# Mutating a minibinder against the phosphatase PhoE

The target was PhoE, a broad specificity phosphatase from Bacillaceae: MGKLLLIKHSNPILDSEKPSNQWVLSEEGKQRALLLANQLENYQFSQIFSSVEPKARETADIVANNLGKKVLEKENLHEHRRESNRIIYPRDEFENIMKKFFHYPDQLIFGEETARQAKGRFEKAVLEITNNIQHDEDLVIITHGTVITLFVSNYNFIDCFQFWNSLGMPSVVELKLDDFQLNQVIYL

The starting design was an 86-residue minibinder: SGFFDGMTENQLLAYAVDVLKEALKEGDDAELSDESRQKVIEALKHVGTDQAMALVEELENGEVNDAEEIKELVEKIDLIALENMM

In silico complex, binder last:
Amino acid sequence: MGKLLLIKHSNPILDSEKPSNQWVLSEEGKQRALLLANQLENYQFSQIFSSVEPKARETADIVANNLGKKVLEKENLHEHRRESNRIIYPRDEFENIMKKFFHYPDQLIFGEETARQAKGRFEKAVLEITNNIQHDEDLVIITHGTVITLFVSNYNFIDCFQFWNSLGMPSVVELKLDDFQLNQVIYL
Amino acid sequence: SGFFDGMTENQLLAYAVDVLKEALKEGDDAELSDESRQKVIEALKHVGTDQAMALVEELENGEVNDAEEIKELVEKIDLIALENMM
Repeated sequence: MGKLLLIKHSNPILDSEKPSNQWVLSEEGKQRALLLANQLENYQFSQIFSSVEPKARETADIVANNLGKKVLEKENLHEHRRESNRIIYPRDEFENIMKKFFHYPDQLIFGEETARQAKGRFEKAVLEITNNIQHDEDLVIITHGTVITLFVSNYNFIDCFQFWNSLGMPSVVELKLDDFQLNQVIYL
Repeated sequence: SGFFDGMTENQLLAYAVDVLKEALKEGDDAELSDESRQKVIEALKHVGTDQAMALVEELENGEVNDAEEIKELVEKIDLIALENMM
């Protein structure tokens, strides 16, 4: 039985002049994507699914080029929608926003989606992929920290804020493909 | 050191910020002690990225001493952490 790898993209350039879904990889982010490629040599897959956001797609492209794989973009693998929020909050303030976001999943805490809306959107996209592939290979999806956390929380008992906050860029969240139970998190 | 083993990048960055904010409790007269400087350096070295090591260099070169400089370092570290969250 194969693994589901939900991968948080590598480091972007933080740009207050653009919404975060338009940010591109930094030079450090590109270098860390090469480390991700080395880590993924341990898995058996032919293609990489990617969020359409540039930081995820660029991460996927670097990995795919290094490993000789191809990239398929899939709609609705994007991060929690927060395009209207162009403020770069201080770290502790953003952490408090995220604590509320996970604690009140039906409230619109910030951005354009509740936690429940983002979870449902992302889960539907992942299930469309898993339902249309053979489960004897590993499945690789390069996406984002908030939606990964929400997906994992639907199948595993976790503290969402702590799990979300522990994810670095990039991180590999390894699940069993058949029941989405968490095996491990690989930090890069 | 063994204290930092198992900490993620954002946990290390948060530790560094907490040390710096403790120093800032002295207000406008705040100064970065040698002990606090070394704690921040060690955390940032465990992060080990080019961005973190640039900040280590600033600390080692004596460029972070007074309240204003400490606040600027906090802002730089928080930006790195936000890049990892967003």

The site combined exposed hydrophobic side chains with several charged ones, and the binder met it mainly through helix 4 and its tail. Binder Leu82, Met85 and Met86 gathered around target Phe94, while binder Leu79 and Glu83 rested on target Leu14. Binder Asp78, Lys21 and Glu9 formed salt bridges with target Arg91, Asp92 and Arg32, respectively. All structures and binding outcomes here were computed, not measured.

Trial 1. The V17R and D50T variant was predicted to bind more weakly than the starting design. Binder Val17, in helix 1, had grazed target Arg91, and binder Asp50, in helix 3, had grazed target Glu28. No reliable bound structure emerged. An arginine beside Arg91 may have been repelled, though the two mutations were not separated.

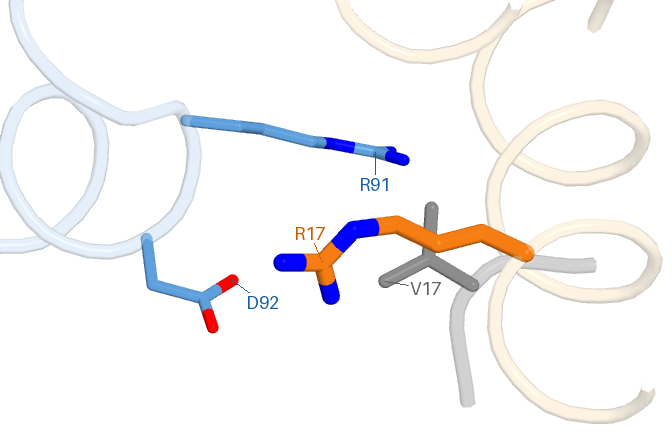
V17R near target Arg91 and Asp92, with the old side chain in gray, the new one in orange and target residues in blue. Here and below, any dashes link polar atoms that lie close in one sampled model; a bond that most other predictions lack is treated as absent in the text.

Trial 2. Together, A14V, V17A and D78S were detrimental to predicted binding. Binder Ala14 and Val17 had only brushed target Arg91, whereas Asp78 had lain against it and paired with its charge. The variant could not be placed with confidence. Losing that salt bridge is one plausible cause, since serine is short and uncharged.

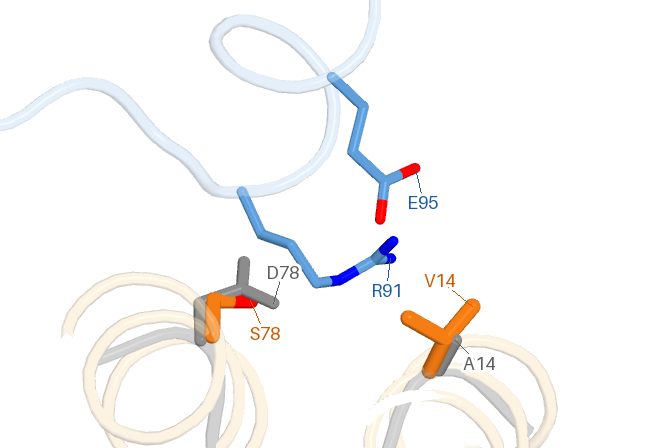
D78S and A14V, laid onto the earlier design's pose, near target Arg91 and Glu95.

Trial 3. L82E with M86I was expected to weaken binding. Binder Leu82 had pressed against target Arg91 and Phe94, and binder Met86 against target Trp23 and Phe94. The new arrangement was uncertain, but either a charge or a stiffer, branched side chain might fit poorly among those rings.

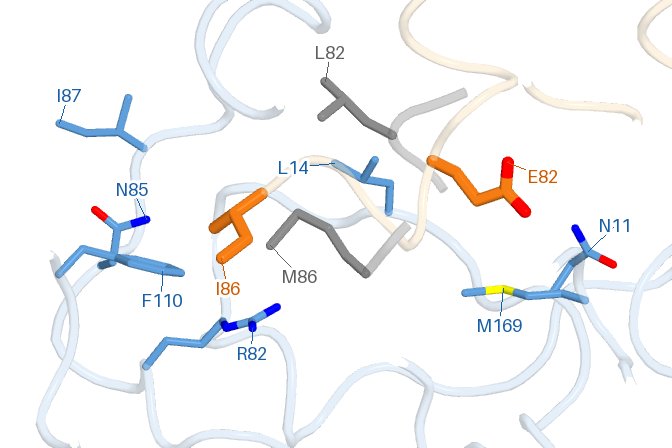
M86I and L82E, laid onto the earlier design's pose, with target residues including Leu14, Arg82 and Ile87.

Trial 4. V17E plus E83L was modelled as an affinity-neutral change. Binder Glu17 gained a salt bridge to target Arg91, and binder Leu83 reached beyond target Leu14 to Pro12 and Trp23. Other contacts came and went, with the bridge to target Arg32 and hydrogen bonds to Glu28 and Asn11 among the losses. These changes may have cancelled out, and neither mutation was kept.

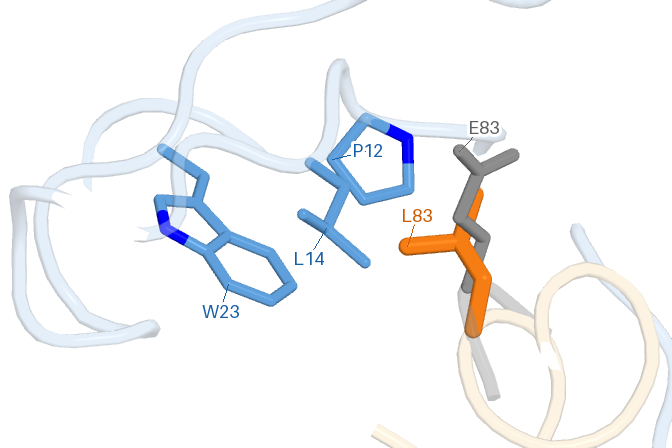
E83L beside target Pro12, Leu14 and Trp23.

Trial 5. Following Q51Y, computed binding was essentially unaltered. Binder Gln51, in helix 3, had made only glancing contact with target Glu28, and tyrosine did the same. The position seemed too peripheral for the ring to add anything, and the starting design remained the current lead.

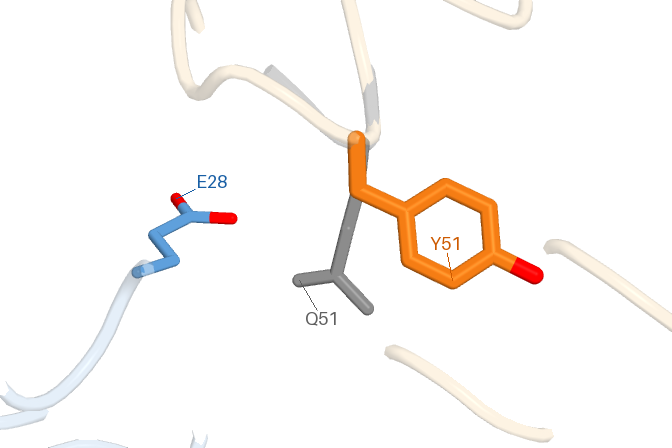
Q51Y near target Glu28.

Trial 6. The D50K, N84R and M86Y variant was predicted to associate about as readily as the current lead. Binder Lys50 hardly reached target Glu28 and Gln31. Binder Tyr86 kept the tail's aromatic contacts and added target Ser20 and a backbone hydrogen bond to His9. Binder Arg84 met target Met169, but gave up a hydrogen bond to Asn11 and approached the positive Arg32, perhaps offsetting any gain. None was carried forward.

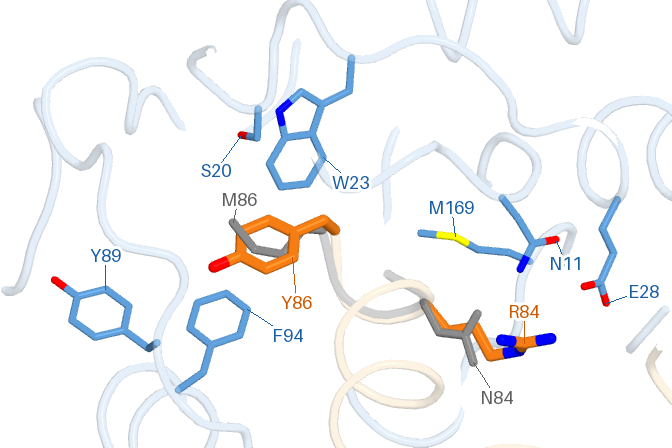
M86Y and N84R with target residues including Asn11, Ser20, Trp23, Phe94 and Met169.

Trial 7. The Q11E, L82F and M85R variant was expected to show weaker binding than the current lead. Binder Gln11, in helix 1, had no lasting target contact, but Leu82 and Met85 had both leaned on target Arg91 and Phe94. Disturbing this cluster was a likely cause, although there was no dependable pose to confirm it.

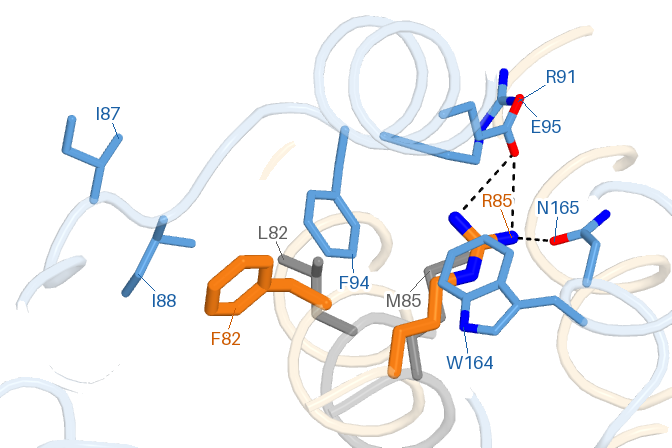
M85R and L82F with target residues including Ile88, Arg91, Phe94 and Trp164.

Trial 8. On its own, M85R was detrimental to modelled binding. Binder Met85 had nestled among target Arg91, Phe94, Glu95 and Trp164, and the variant found no convincing placement. In this design, a positive charge near Arg91 may have cost more than the neighbouring Glu95 could repay.

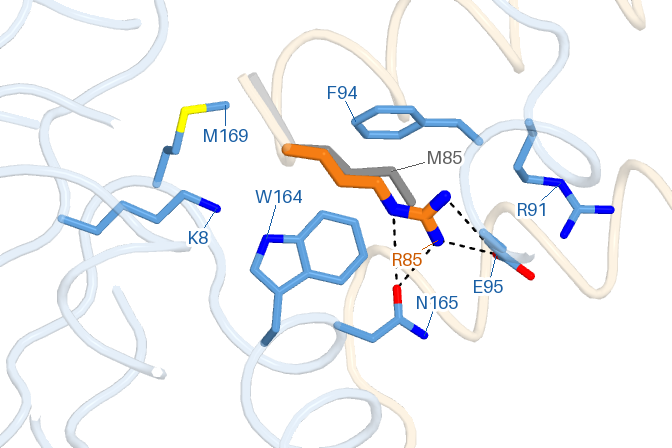
M85R with target residues including Arg91, Phe94, Glu95 and Trp164.

Trial 9. The prediction for M86T was that it weakened binding. The binder's terminal methionine had touched target Trp23 and Phe94 while its backbone hydrogen-bonded to Lys55. The variant's pose was unresolved, but threonine is probably too short to span both rings. Like the isoleucine in trial 3, it also branches close to the backbone.

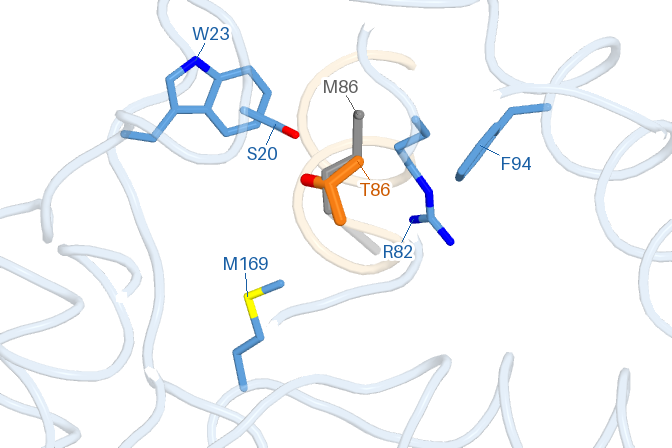
M86T near target Ser20, Trp23, Arg82, Phe94 and Met169.

Trial 10. D50K with L82H was computed to be an affinity-reducing change. No trustworthy complex was obtained. Binder Lys50 had been tolerated in trial 6, so suspicion fell on His82, whose polar ring may have been a poor substitute for leucine against target Phe94 and Arg91.

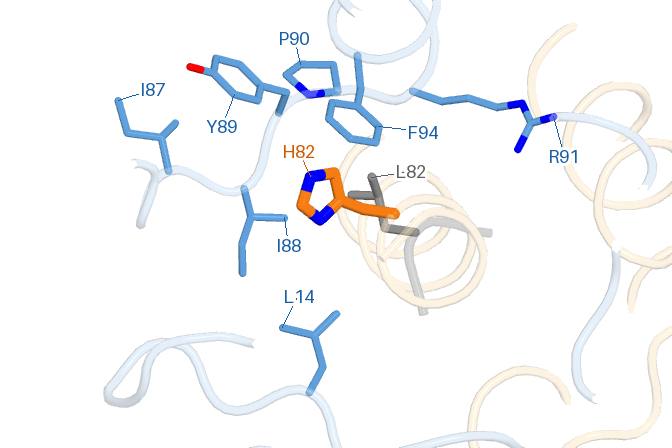
L82H with target residues including Leu14, Ile88, Arg91 and Phe94.

Trial 11. Following L79R and E83A, predicted binding was enhanced, and this variant became the current lead. Both helix 4 positions still rested on target Leu14. Binder Leu82 now reached Leu14 too, and binder Asn84 met target Met169. Arginine's long hydrocarbon stem can stand in for leucine, while alanine removes a charge beside a hydrophobic patch. The helix may have settled more snugly, though neither mutation was tested alone.

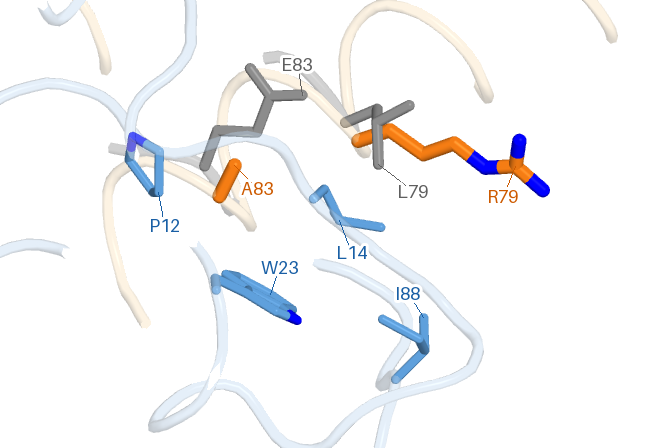
E83A and L79R near target Pro12, Leu14, Trp23 and Ile88.

Trial 12. With T8W and R79F, the binder was predicted to associate less readily than the current lead. Thr8, in a binder loop, had touched target Ser166, and tryptophan added Gln162 and Asn165, including a hydrogen bond to the latter's backbone. Binder Phe79 stayed on target Leu14. These contacts did not explain the decline.

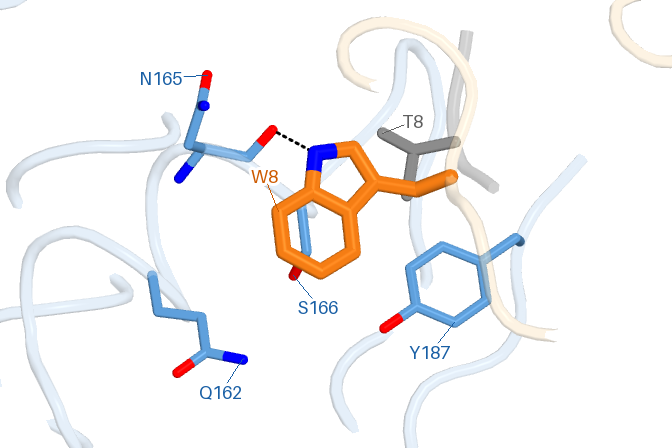
T8W near target Gln162, Asn165, Ser166 and Tyr187.

Trial 13. The T8K, D78E and L82Q variant was expected to bind more weakly than the current lead. Binder Lys8 added contact with target Tyr187, and binder Glu78 preserved the bridge to target Arg91. Binder Gln82 hydrogen-bonded to the backbone of target Tyr89 but left Leu14 and Phe94, while the tail lost its bond to target Lys55. The new polar contact apparently could not make up for the lost packing.

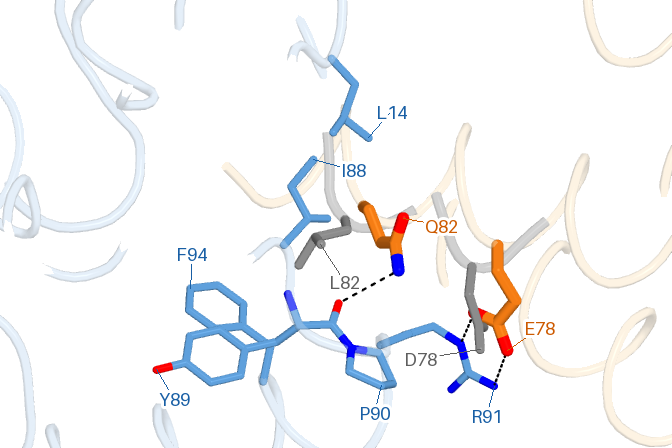
L82Q and D78E with target residues including Leu14, Ile88, Tyr89, Arg91 and Phe94.

Trial 14. Together, V17E, D50F and L82Y were highly beneficial to predicted binding, and all three entered the current lead. Binder Leu82 had contacted target Leu14, Ile88 and Phe94. Tyrosine lay against target Trp23, Ile88, Tyr89 and Phe94 and hydrogen-bonded to target Asn85 and the backbone of Ile87, suggesting a pocket suited to a ring with a polar tip. Binder Phe50 replaced a negative charge near target Glu28 with packing against Glu28 and Gln31. Target Arg91 traded its salt bridge with binder Asp78 for bridges with Glu17 and Asp18 in helix 1. Any of the three mutations could have contributed.

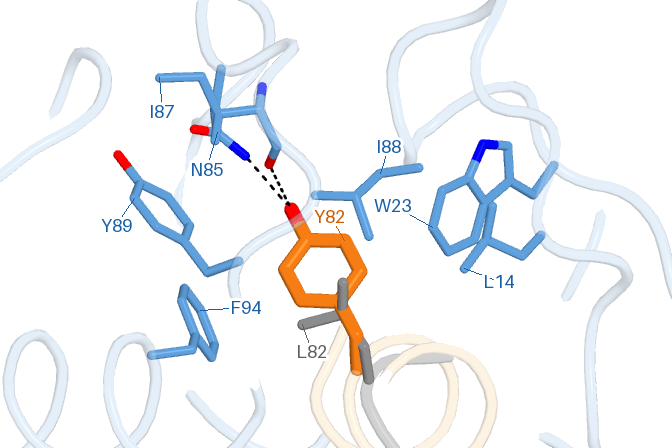
L82Y with target residues including Trp23, Asn85, Ile87, Ile88 and Phe94.

Trial 15. T8H, D78I and Y82W were predicted to weaken binding severely. Binder Thr8 had touched target Ser166, and binder Asp78 had hydrogen-bonded to the backbone of target Arg91. No credible pose remained. Isoleucine's side chain cannot make that bond, and tryptophan is bulkier than tyrosine and lacks its hydroxyl, so either could have been responsible.

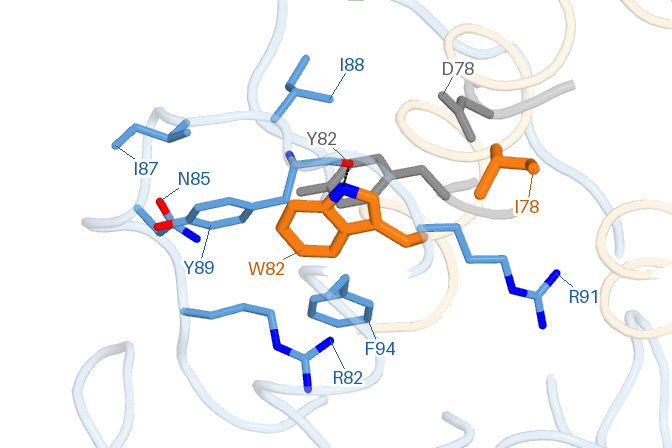
Y82W and D78I with target residues including Asn85, Ile87, Arg91 and Phe94.

Trial 16. The combination of D78E, N84D and M86Q was modelled as affinity-reducing. Binder Glu78 stayed on target Pro90 but lost the bond to Arg91's backbone. Binder Asp84 gained a hydrogen bond to target Asn11, and binder Gln86 gained one to target Arg82 while leaving Phe94. The bridge to target Arg32 returned as the one to Asp92 disappeared. The new polar contacts seemed worth less than the interactions they replaced.

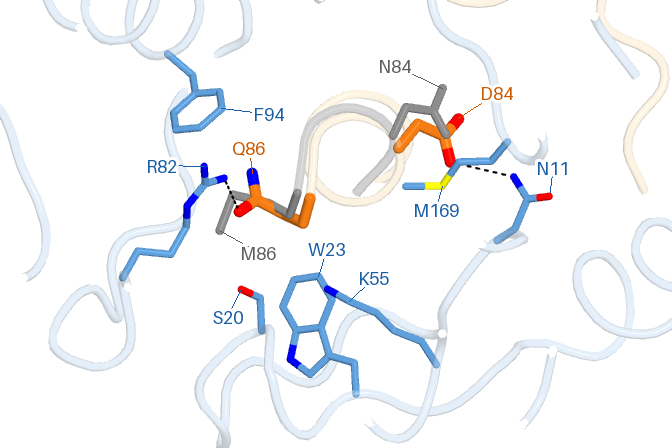
M86Q and N84D with target residues including Asn11, Trp23, Arg82 and Phe94.

Trial 17. Following A14P, computed binding was reduced. Binder Pro14 touched target Arg91 just as alanine had. Binder Asn10 gained hydrogen bonds to the target backbone, while binder Thr8 slipped off target Ser166. Proline lacks the amide hydrogen that a helix relies on, so it may have strained helix 1.

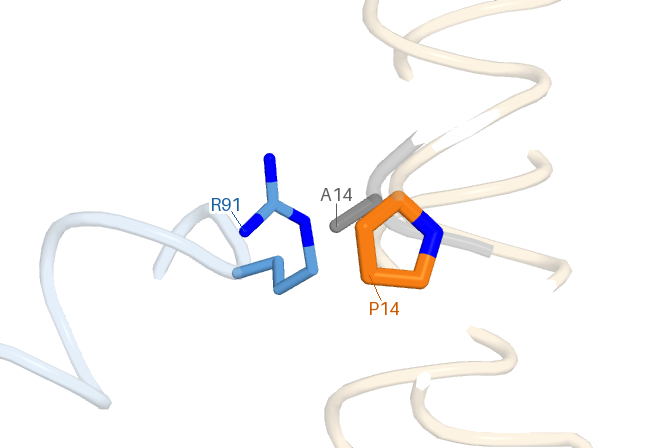
A14P beside target Arg91.

Trial 18. With M85R, the binder was predicted to associate more readily than the current lead, and the mutation was kept. Like methionine, binder Arg85 lay against target Phe94 and Trp164. It left target Arg91 and added a salt bridge to Glu95, a hydrogen bond to Asn165 and a backbone hydrogen bond to target Arg82. The same mutation had lost in trial 8, so its surroundings mattered. Perhaps binder Glu17 and Asp18 now offset the charge of target Arg91 enough to admit another arginine nearby.

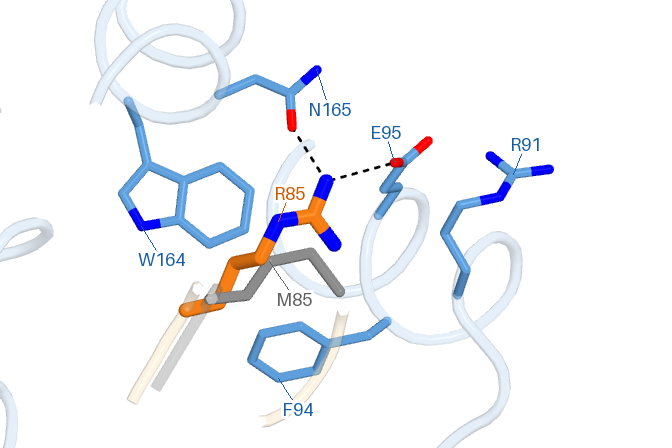
M85R near target Arg91, Phe94, Glu95, Trp164 and Asn165.

The best design came from trial 18 and carried V17E, D50F, L79R, L82Y, E83A and M85R. Its interface was modelled with confidence, and it was predicted to bind far better than the starting design.

Its sequence was: SGFFDGMTENQLLAYAEDVLKEALKEGDDAELSDESRQKVIEALKHVGTFQAMALVEELENGEVNDAEEIKELVEKIDRIAYANRM

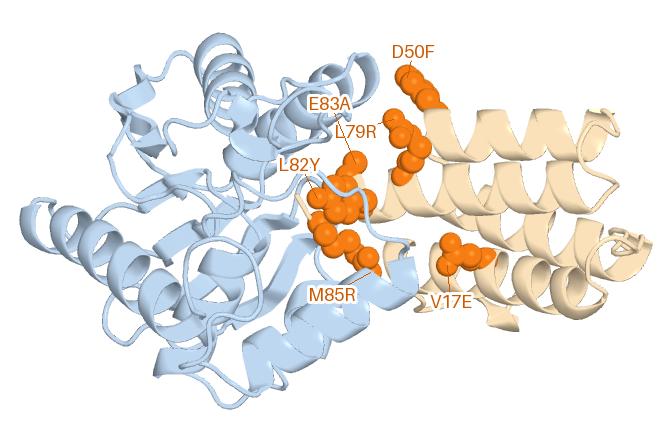
The whole final complex, with the target in pale blue, the binder in pale orange and side chains that differ from the start as orange spheres.

Against PhoE, the predictions favored an interface carried by helix 4 and the tail, with side chains that combined packing and polar bonds. At binder position 82 they favored tyrosine, set against target Trp23 and Ile88 and bonded to target Asn85 and Ile87. Variants with glutamate, phenylalanine, histidine, glutamine or tryptophan there all fared worse, though each carried other mutations. Binder position 86 suited methionine, or possibly tyrosine, reaching both target Trp23 and Phe94. Position 85 suited a long side chain against target Phe94 and Trp164, with arginine preferred only in the later design, where helix 1 acids engaged target Arg91.

Around that core, the predictions favored binder Arg79 and Ala83 as a pair over target Leu14, Asp78 left in place, and Glu17 and Phe50 in company with Tyr82. They argued against proline in helix 1 and short, branched residues at position 86, and more tentatively against a positive charge at position 17 or trading hydrophobic packing for a hydrogen bond.